# Tuning a nanobody against YlqD

The target is the YlqD protein from Bacillaceae: MNIIKKVTVKKIVTDDSKAQLSEEYQLKIFKLEQECEQLKFEQKKLEQRSASKKADIAVKFKKEITNRKDHIKWYTYKLEQLEILPIGSEMNDGEVEALITIEEGMNWDNLTEEKSIIVKDGIITKIT

The starting nanobody, with both chains numbered sequentially: EVQLVESGGGLVQAGGSLRLSCVASGITISSYDMAWYRQPPGNERDWVATIGGGLTMYADSVKGRFTVSRDNAKNTLYLQMNSLEPEDTATYYCWDLDNYIWGQGTLVTVSS

Folding the sequences together gives this model.
């Protein structure tokens, strides 16, 4: 009989993983900032074509721009926290599912024990 | 397919508390950044709180009163709302930042 067990994946913080995550978050912020500028440009263009609907147009575009600004705040906060995160720390990086065959006579506590996969710079260093 | 289902809304008096739940299927919520938004009657959807990677962030209007959390075993996102005010009246939505999926929402009405 087979069961599925969830296994936590943890990453070791290194200079390289910090640099890689920092680049990823900065790229996401840059893309969101460009989307905000494009939305402002499109808003002005549409308001010029439909002056009588300017207020309605502004409300719709404000919603979209504000949403992107909320995401920028989140990634900015993540960058700040990444800067102070100590080298060698573990950070959760999701989980994977393992297919485990169970049989009569197996120890139930061993099967239900939490397991983790520790990854450092792309290499599995420990399985607990 | 990814599905998010909010629950726990209702009518509460000012100063009261509510705990909202968002049950996810099709994703493991611990792997993603998750958020709560709210839409007051007749208004735009506003950001409330975000959780991910061991971090939380809150809108200024709810700091100190609301707490976002999750229970990974139940695949559920929570919003604990304390010291509720009539201005907190809204439909509350959970949202996955990567999947762009909203649930149907759960209505919270705070009476004075």
């Amino acid at each position: 009989m087979n069961i599925i067990k969830k296994v936590t994946v943890k990453k070791i913080v290194t200079d390289d993983s910090k640099a890689q995550l920092s680049e990823e978050y900065q790229l996401k912020i840059f893309k969101l900032e460009q989307e905000c500028e494009q939305l402002k440009f499109e808003q002005k263009k549409l308001e010029q074509r439909s002056a009588s609907k300017k207020a309605d147009i502004a409300v719709k575009f404000k919603k979209e721009i504000t949403n992107r600004k909320d995401h920028i705040k989140w990634y900015t906060y993540k960058l700040e926290q990444l800067e102070i995160l100590p080298i060698g720390s573990e950070m959760n990086d999701g989980e994977v599912e393992a297919l485990i065959t169970i049989e009569e006579g197996m120890n139930w506590d061993n099967l239900t024990e939490e397991k983790s996969i520790i990854v450092k710079d792309g290499i599995i260093t420990k399985i607990t | 397919e990814v599905q998010l289902v909010e629950s726990g809304g209702g009518l509460v008096q000012a100063g009261g508390s509510l705990r909202l739940s968002c049950v996810a299927s099709g994703i493991t919520i611990s792997s993603y950044d998750m958020a709560w938004y709210r839409q007051p009657p007749g208004n735009e959807r506003d950001w409330v709180a975000t959780i991910g990677g061991g971090l939380t962030m809150y809108a200024d209007s709810v700091k100190g009163r609301f707490t976002v959390s999750r229970d990974n075993a139940k695949n559920t996102l929570y919003l604990q709302m304390n010291s509720l005010e009539p201005e907190d009246t809204a439909t509350y939505y959970c949202w996955d930042l990567d999947n762009y999926i909203w649930g149907q929402g759960t209505l919270v009405t705070v009476s004075s």

Every structure and every effect on binding described here is computed rather than measured.

1. The binder's L55, in CDR2, rests against the target's W74, Y77, K78 and Q81. Does L55E lose or gain predicted affinity relative to the starting design, our first parent? It loses a great deal, and the mutant has no reliable pose. Glutamate might seem a good partner for K78, but the likely problem is that a charged group replaces a greasy one beside two aromatic rings.

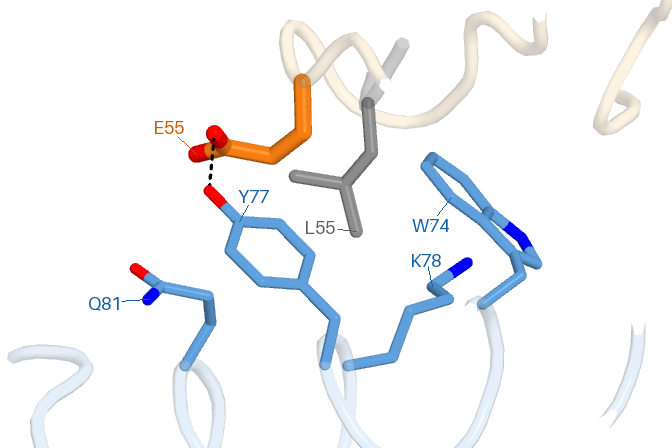
L55E beside the target's W74, Y77, K78 and Q81, with the old side chain in gray, the new one in orange and target residues in blue. Each close-up shows one of several predicted models, with close polar atoms joined by dashes; the text counts only contacts that most of the models share.

2. The binder's S31 grazes the target's G94 and E95, while M57 lies against K73, W74 and Y77. If we introduce S31N+M57P, does predicted binding go down? Yes, it drops sharply, leaving no trustworthy pose. Proline lacks methionine's reach and constrains the backbone, so it is a plausible culprit, though the two swaps can't be separated.

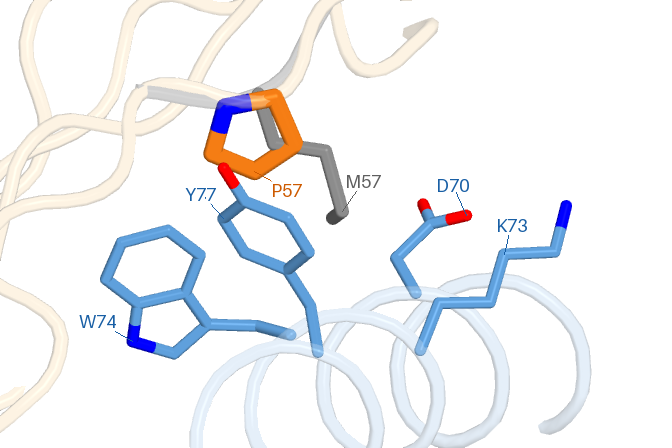
M57P, with the mutant laid onto the parent's pose, near the target's D70, K73, W74 and Y77.

3. In CDR2, G52 only brushes the target's W74, and L55 sits on W74, Y77, K78 and Q81. If G52F+L55Y were made, would modelled binding suffer? Yes, it would, and the pose shifts. F52 lands on the target's Q81 and I84, and Y55 on L85. The binder's S30 and S31 find new hydrogen bonds, but its D33 and Y37 lose theirs to W74 and N67, and its W47 leaves D70. The two rings probably don't fit the original arrangement.

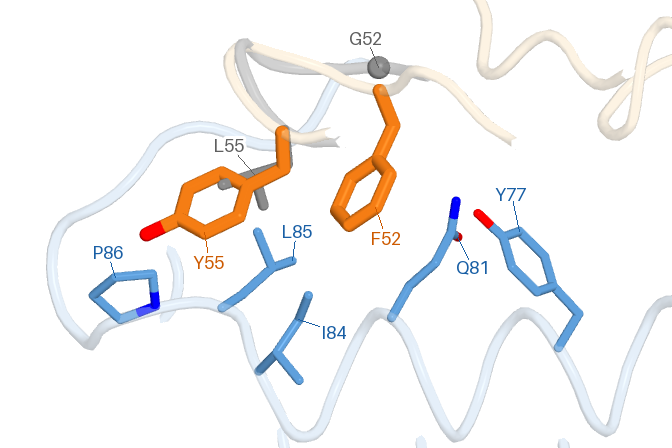
G52F+L55Y, with the parent laid onto the new pose, near the target's Y77, Q81, I84, L85 and P86.

4. The binder's D33 packs against and hydrogen-bonds to the target's W74, and forms a salt bridge with K78. The binder's T50 also leans on W74. Does D33S+T50V undermine what the parent does well? Yes, predicted binding is weaker, and the pose is uncertain. Serine can't keep the salt bridge and valine gives up threonine's hydroxyl, so either swap could be responsible.

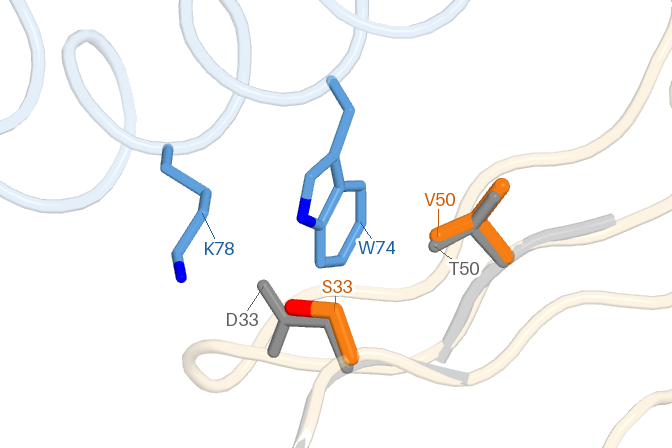
D33S+T50V, with the mutant laid onto the parent's pose, beside the target's W74 and K78.

5. The binder's I51 makes only glancing contact with the target's W74. Does I51T lose or gain affinity? Neither, according to the prediction, so the parent stays. Threonine is just as peripheral to W74, which suggests this side chain contributes little to the interface.

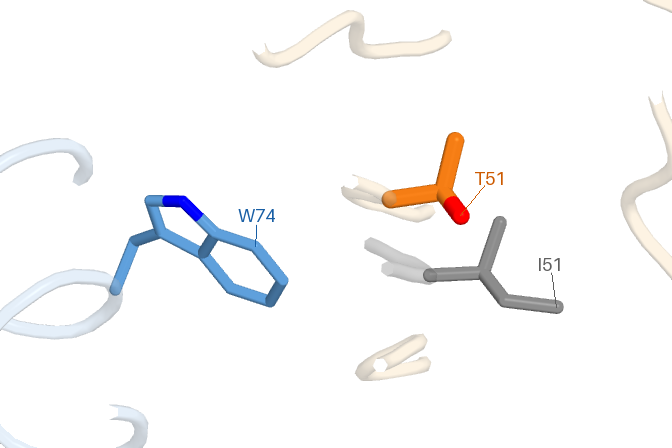
I51T and the target's W74.

6. In CDR1, T28 skims the target's K6 and E95, and S31 skims G94 and E95. So if we introduce T28S+S31G, does computed binding go down? No, it goes up, and this mutant becomes the parent. S28 now hydrogen-bonds to E95, a strand residue, while G31 stays lightly in touch with G94. The binder's unchanged S30 also packs against E95 and hydrogen-bonds to it. Smaller side chains may let the loop bring its hydroxyls up to the carboxylate, but the credit belongs to the pair.

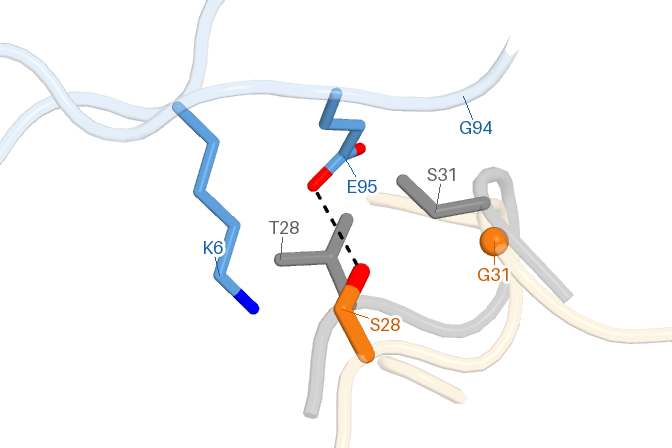
T28S+S31G near the target's K6, G94 and E95.

7. The binder's G52 has no side chain and hardly meets the target's W74. If G52L were made, would binding suffer? Yes, badly, in the prediction, and no dependable pose emerges. A position with little contact isn't necessarily free space. As the shift with G52F+L55Y hinted, there may be no room here, or the loop may need glycine's flexibility.

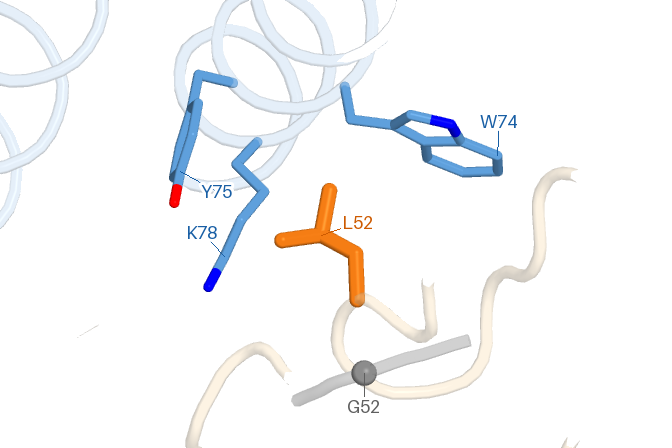
G52L beside the target's W74, Y75 and K78.

8. The binder's S30 hydrogen-bonds to the target's E95, and D33 engages both W74 and K78. Does S30D+D33N undermine the parent's modelled binding? Yes, severely, and the mutant can't be placed with confidence. Both swaps look electrostatically costly: one puts a negative charge next to E95, and the other removes the charge that pairs with K78.

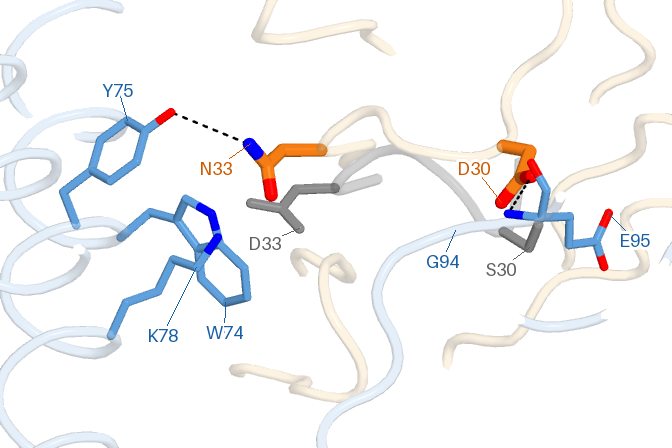
S30D+D33N near the target's W74, Y75, K78, G94 and E95.

9. The binder's L55 still covers the target's W74, Y77, K78 and Q81, while D98 in CDR3 grazes K28 and Y75. Does L55E+D98N lose or gain expected affinity? It loses heavily, with no convincing pose. L55E alone did the same to the earlier parent, so it could account for the whole drop, and we learn little about D98N.

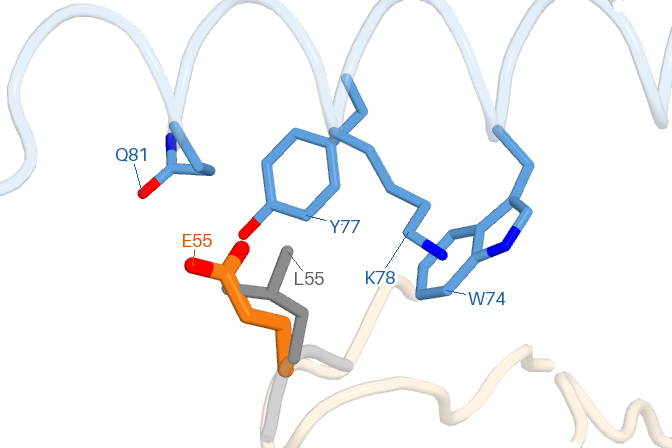
L55E, with the mutant laid onto the parent's pose, beside the target's W74, Y77, K78 and Q81.

10. The binder's D33 and L55 both touch the target's W74 and K78, and L55 also reaches Y77 and Q81. If we introduce D33N+L55I, does predicted binding go down? Yes, a long way, and the pose is unresolved. The swaps look mild, but asparagine has no charge to offer K78, and isoleucine branches closer to the backbone than leucine. Either difference might spoil the fit.

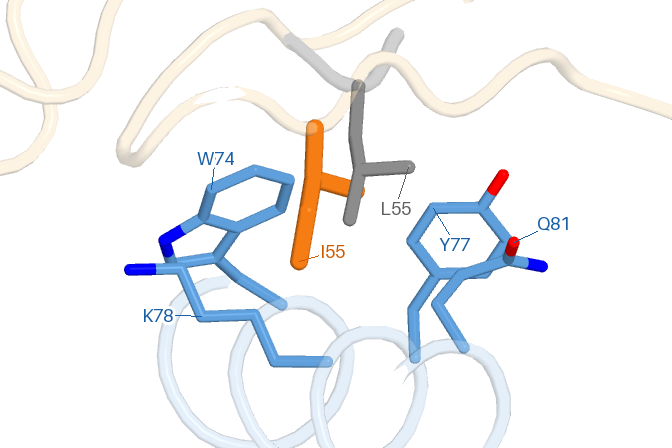
L55I among the target's W74, Y77, K78 and Q81.

11. The binder's S28 hydrogen-bonds to the target's E95, and M57 stretches across K73, W74 and Y77. If S28W+M57D were made, would binding suffer? Yes, the computed loss is large, and no credible pose remains. Tryptophan replaces a small hydroxyl-bearing side chain with a bulky ring, while aspartate offers the target's aromatics a short, charged partner. Both may contribute.

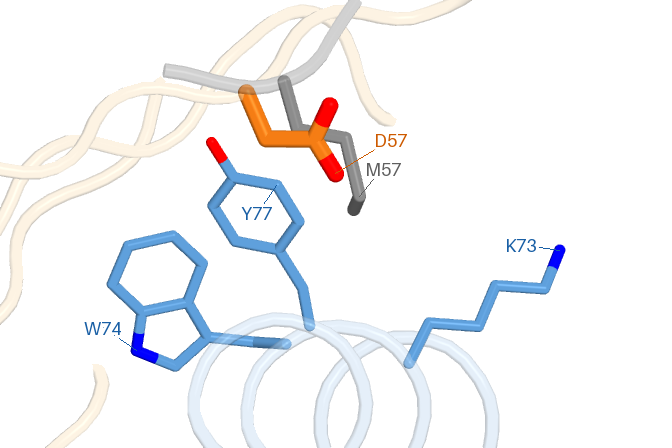
M57D beside the target's K73, W74 and Y77.

12. In CDR3, W95 lightly touches the target's N67, and Y100 brushes L32, E35, R68 and H71. Does W95F+Y100E undermine the parent? No, it keeps pace in the prediction, though it isn't carried forward. F95 packs against N67, E100 only grazes R68, and the binder's E44 settles against K62. Neither original ring seems essential, although opposing effects could be cancelling out.

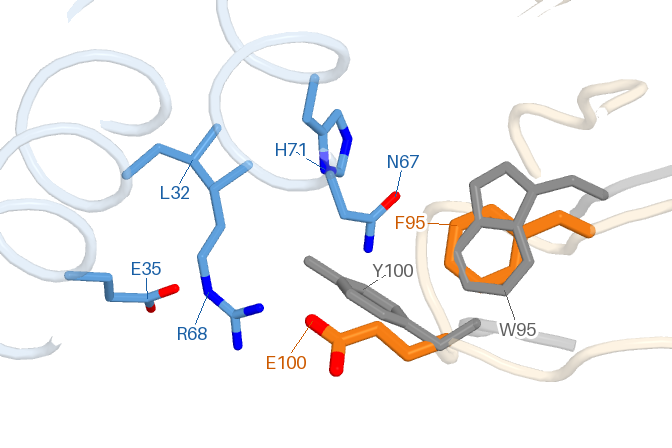
W95F+Y100E near the target's L32, E35, N67, R68 and H71.

13. The parent's Y100 remains in loose contact with the target's L32, E35, R68 and H71. Does Y100R lose or gain affinity? It gains predicted affinity, giving us a new parent. R100 forms a salt bridge with E35, which apparently outweighs having the target's positive R68 nearby. The binder's E44 also packs against K62, but it did so in mutant 12 without a gain, making the arginine's salt bridge the likelier reason.

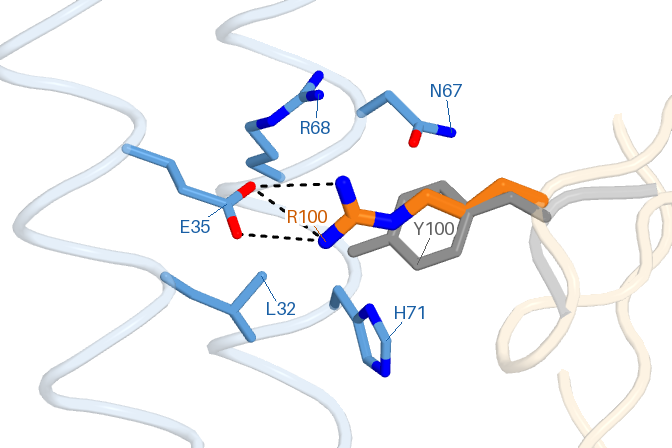
Y100R near the target's L32, E35, N67, R68 and H71.

14. The binder's G52 sits at the edge of the target's W74, and R100 pairs with E35, close to R68. So if we introduce G52N+R100N, does modelled binding go down? Yes, it falls steeply, with no reliable pose. Asparagine at 100 can't make the salt bridge, but earlier parents docked without one. That casts suspicion on position 52, where leucine alone was very costly.

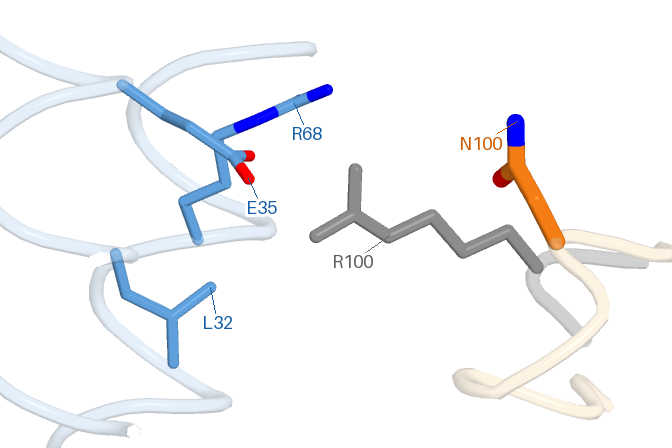
R100N, with the mutant laid onto the parent's pose, near the target's L32, E35 and R68.

15. The binder's G52 brushes the target's W74, while L55 nestles against W74, Y77, K78 and Q81. If G52Y+L55Y were made, would binding suffer? Yes, it is predicted to suffer greatly, and the placement is uncertain. As in mutant 3, two aromatic rings probably overcrowd this part of CDR2, though their shares of the loss are unknown.

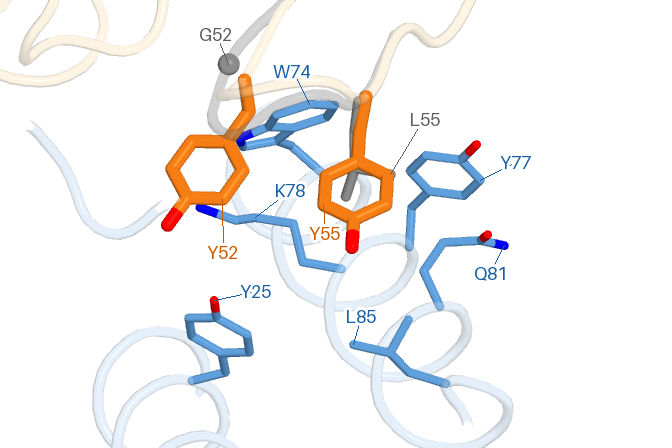
G52Y+L55Y, with the mutant laid onto the parent's pose, near the target's Y25, W74, Y77, K78, Q81 and L85.

16. The binder's M57 spans the target's K73, W74 and Y77. Does M57I undermine what the parent does well? Yes, and the computed loss is large. I57 still meets W74 and Y77 but no longer packs against K73, and the binder's neighboring T56 loses its backbone hydrogen bond to Y77. Being hydrophobic is apparently not enough. The position seems to need methionine's long, flexible chain, which proline and aspartate also lack.

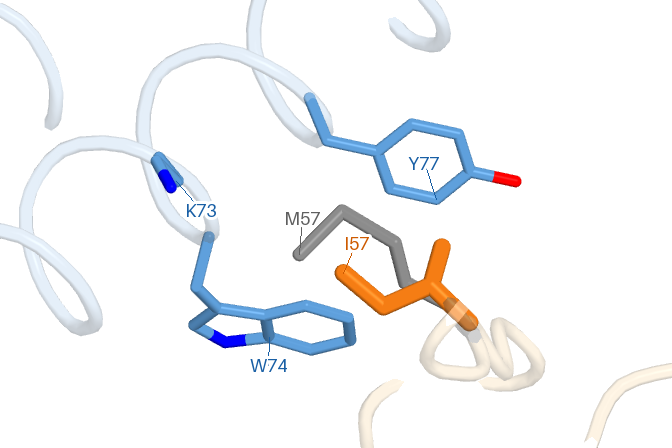
M57I beside the target's K73, W74 and Y77.

17. In the current parent's model, S30 only just reaches the target's E95. Does S30R lose or gain predicted affinity? Neither, so serine stays. R30 makes a salt bridge with E95 but also comes close to the target's positive K6. Attraction and repulsion may roughly cancel, so a new salt bridge is no guarantee of improvement.

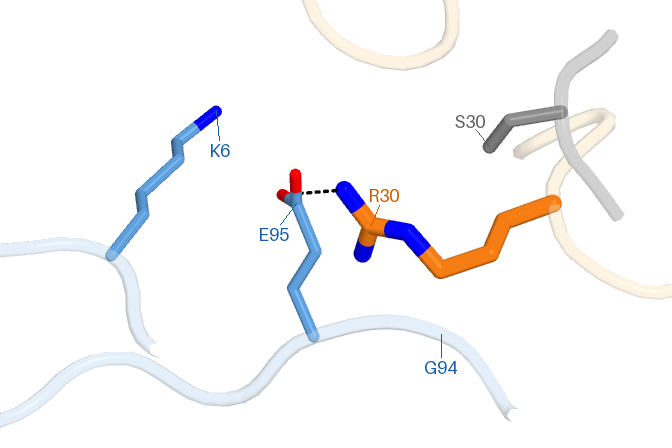
S30R near the target's K6, G94 and E95.

18. The binder's L97, in CDR3, lies against the target's H71 and W74. If we introduce L97M, does expected binding go down? No, it holds steady, and the parent is kept. Methionine packs against the same two rings, suggesting that either hydrophobic side chain can do this job.

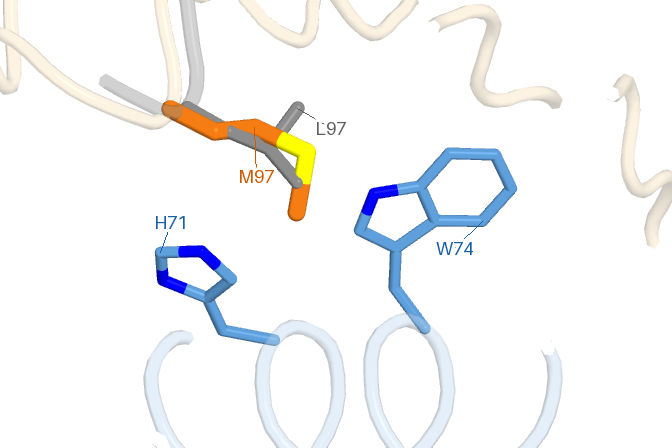
L97M against the target's H71 and W74.

The best design overall is mutant 13, which carries T28S+S31G+Y100R. Its predicted binding is far better than the starting design's, though the modelled interface is only moderately confident.

Its sequence is: EVQLVESGGGLVQAGGSLRLSCVASGISISGYDMAWYRQPPGNERDWVATIGGGLTMYADSVKGRFTVSRDNAKNTLYLQMNSLEPEDTATYYCWDLDNRIWGQGTLVTVSS

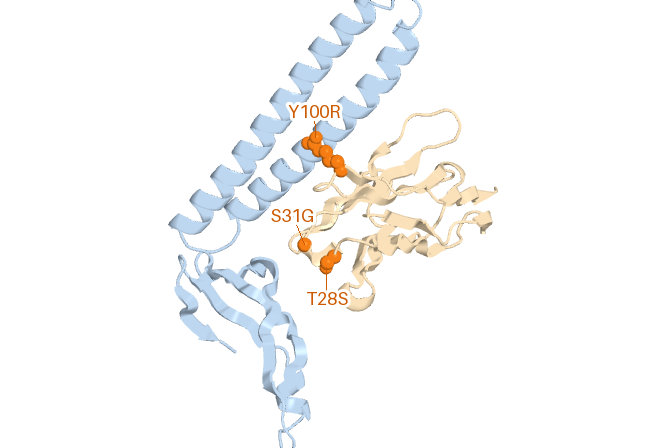
The final complex, with the target in pale blue, the binder in pale orange and the side chains that differ from the start as orange spheres.

So what does YlqD want from a binder? The predictions favor a close fit around its helical W74, which the binder's D33, T50, L55, M57 and L97 all touch. They favor leucine at 55 and methionine at 57, covering the target's W74 and Y77, with the binder's T56 backbone hydrogen-bonding to Y77. Position 97 takes leucine or methionine. Aspartate at 33 is worth keeping for its salt bridge to the target's K78, although it was never swapped alone. The framework adds support that no swap tested: Y37 hydrogen-bonds to the target's N67 and D70, W47 rests on D70, and E44 pairs with K62.

The predicted gains lie at the edges, with small residues at the binder's 28 and 31 near the target's E95, and an arginine at 100 reaching the target's E35. The models argue against replacing glycine 52, putting a negative charge at 55, crowding CDR2 with aromatic rings, or trading methionine 57 for a shorter or branched side chain.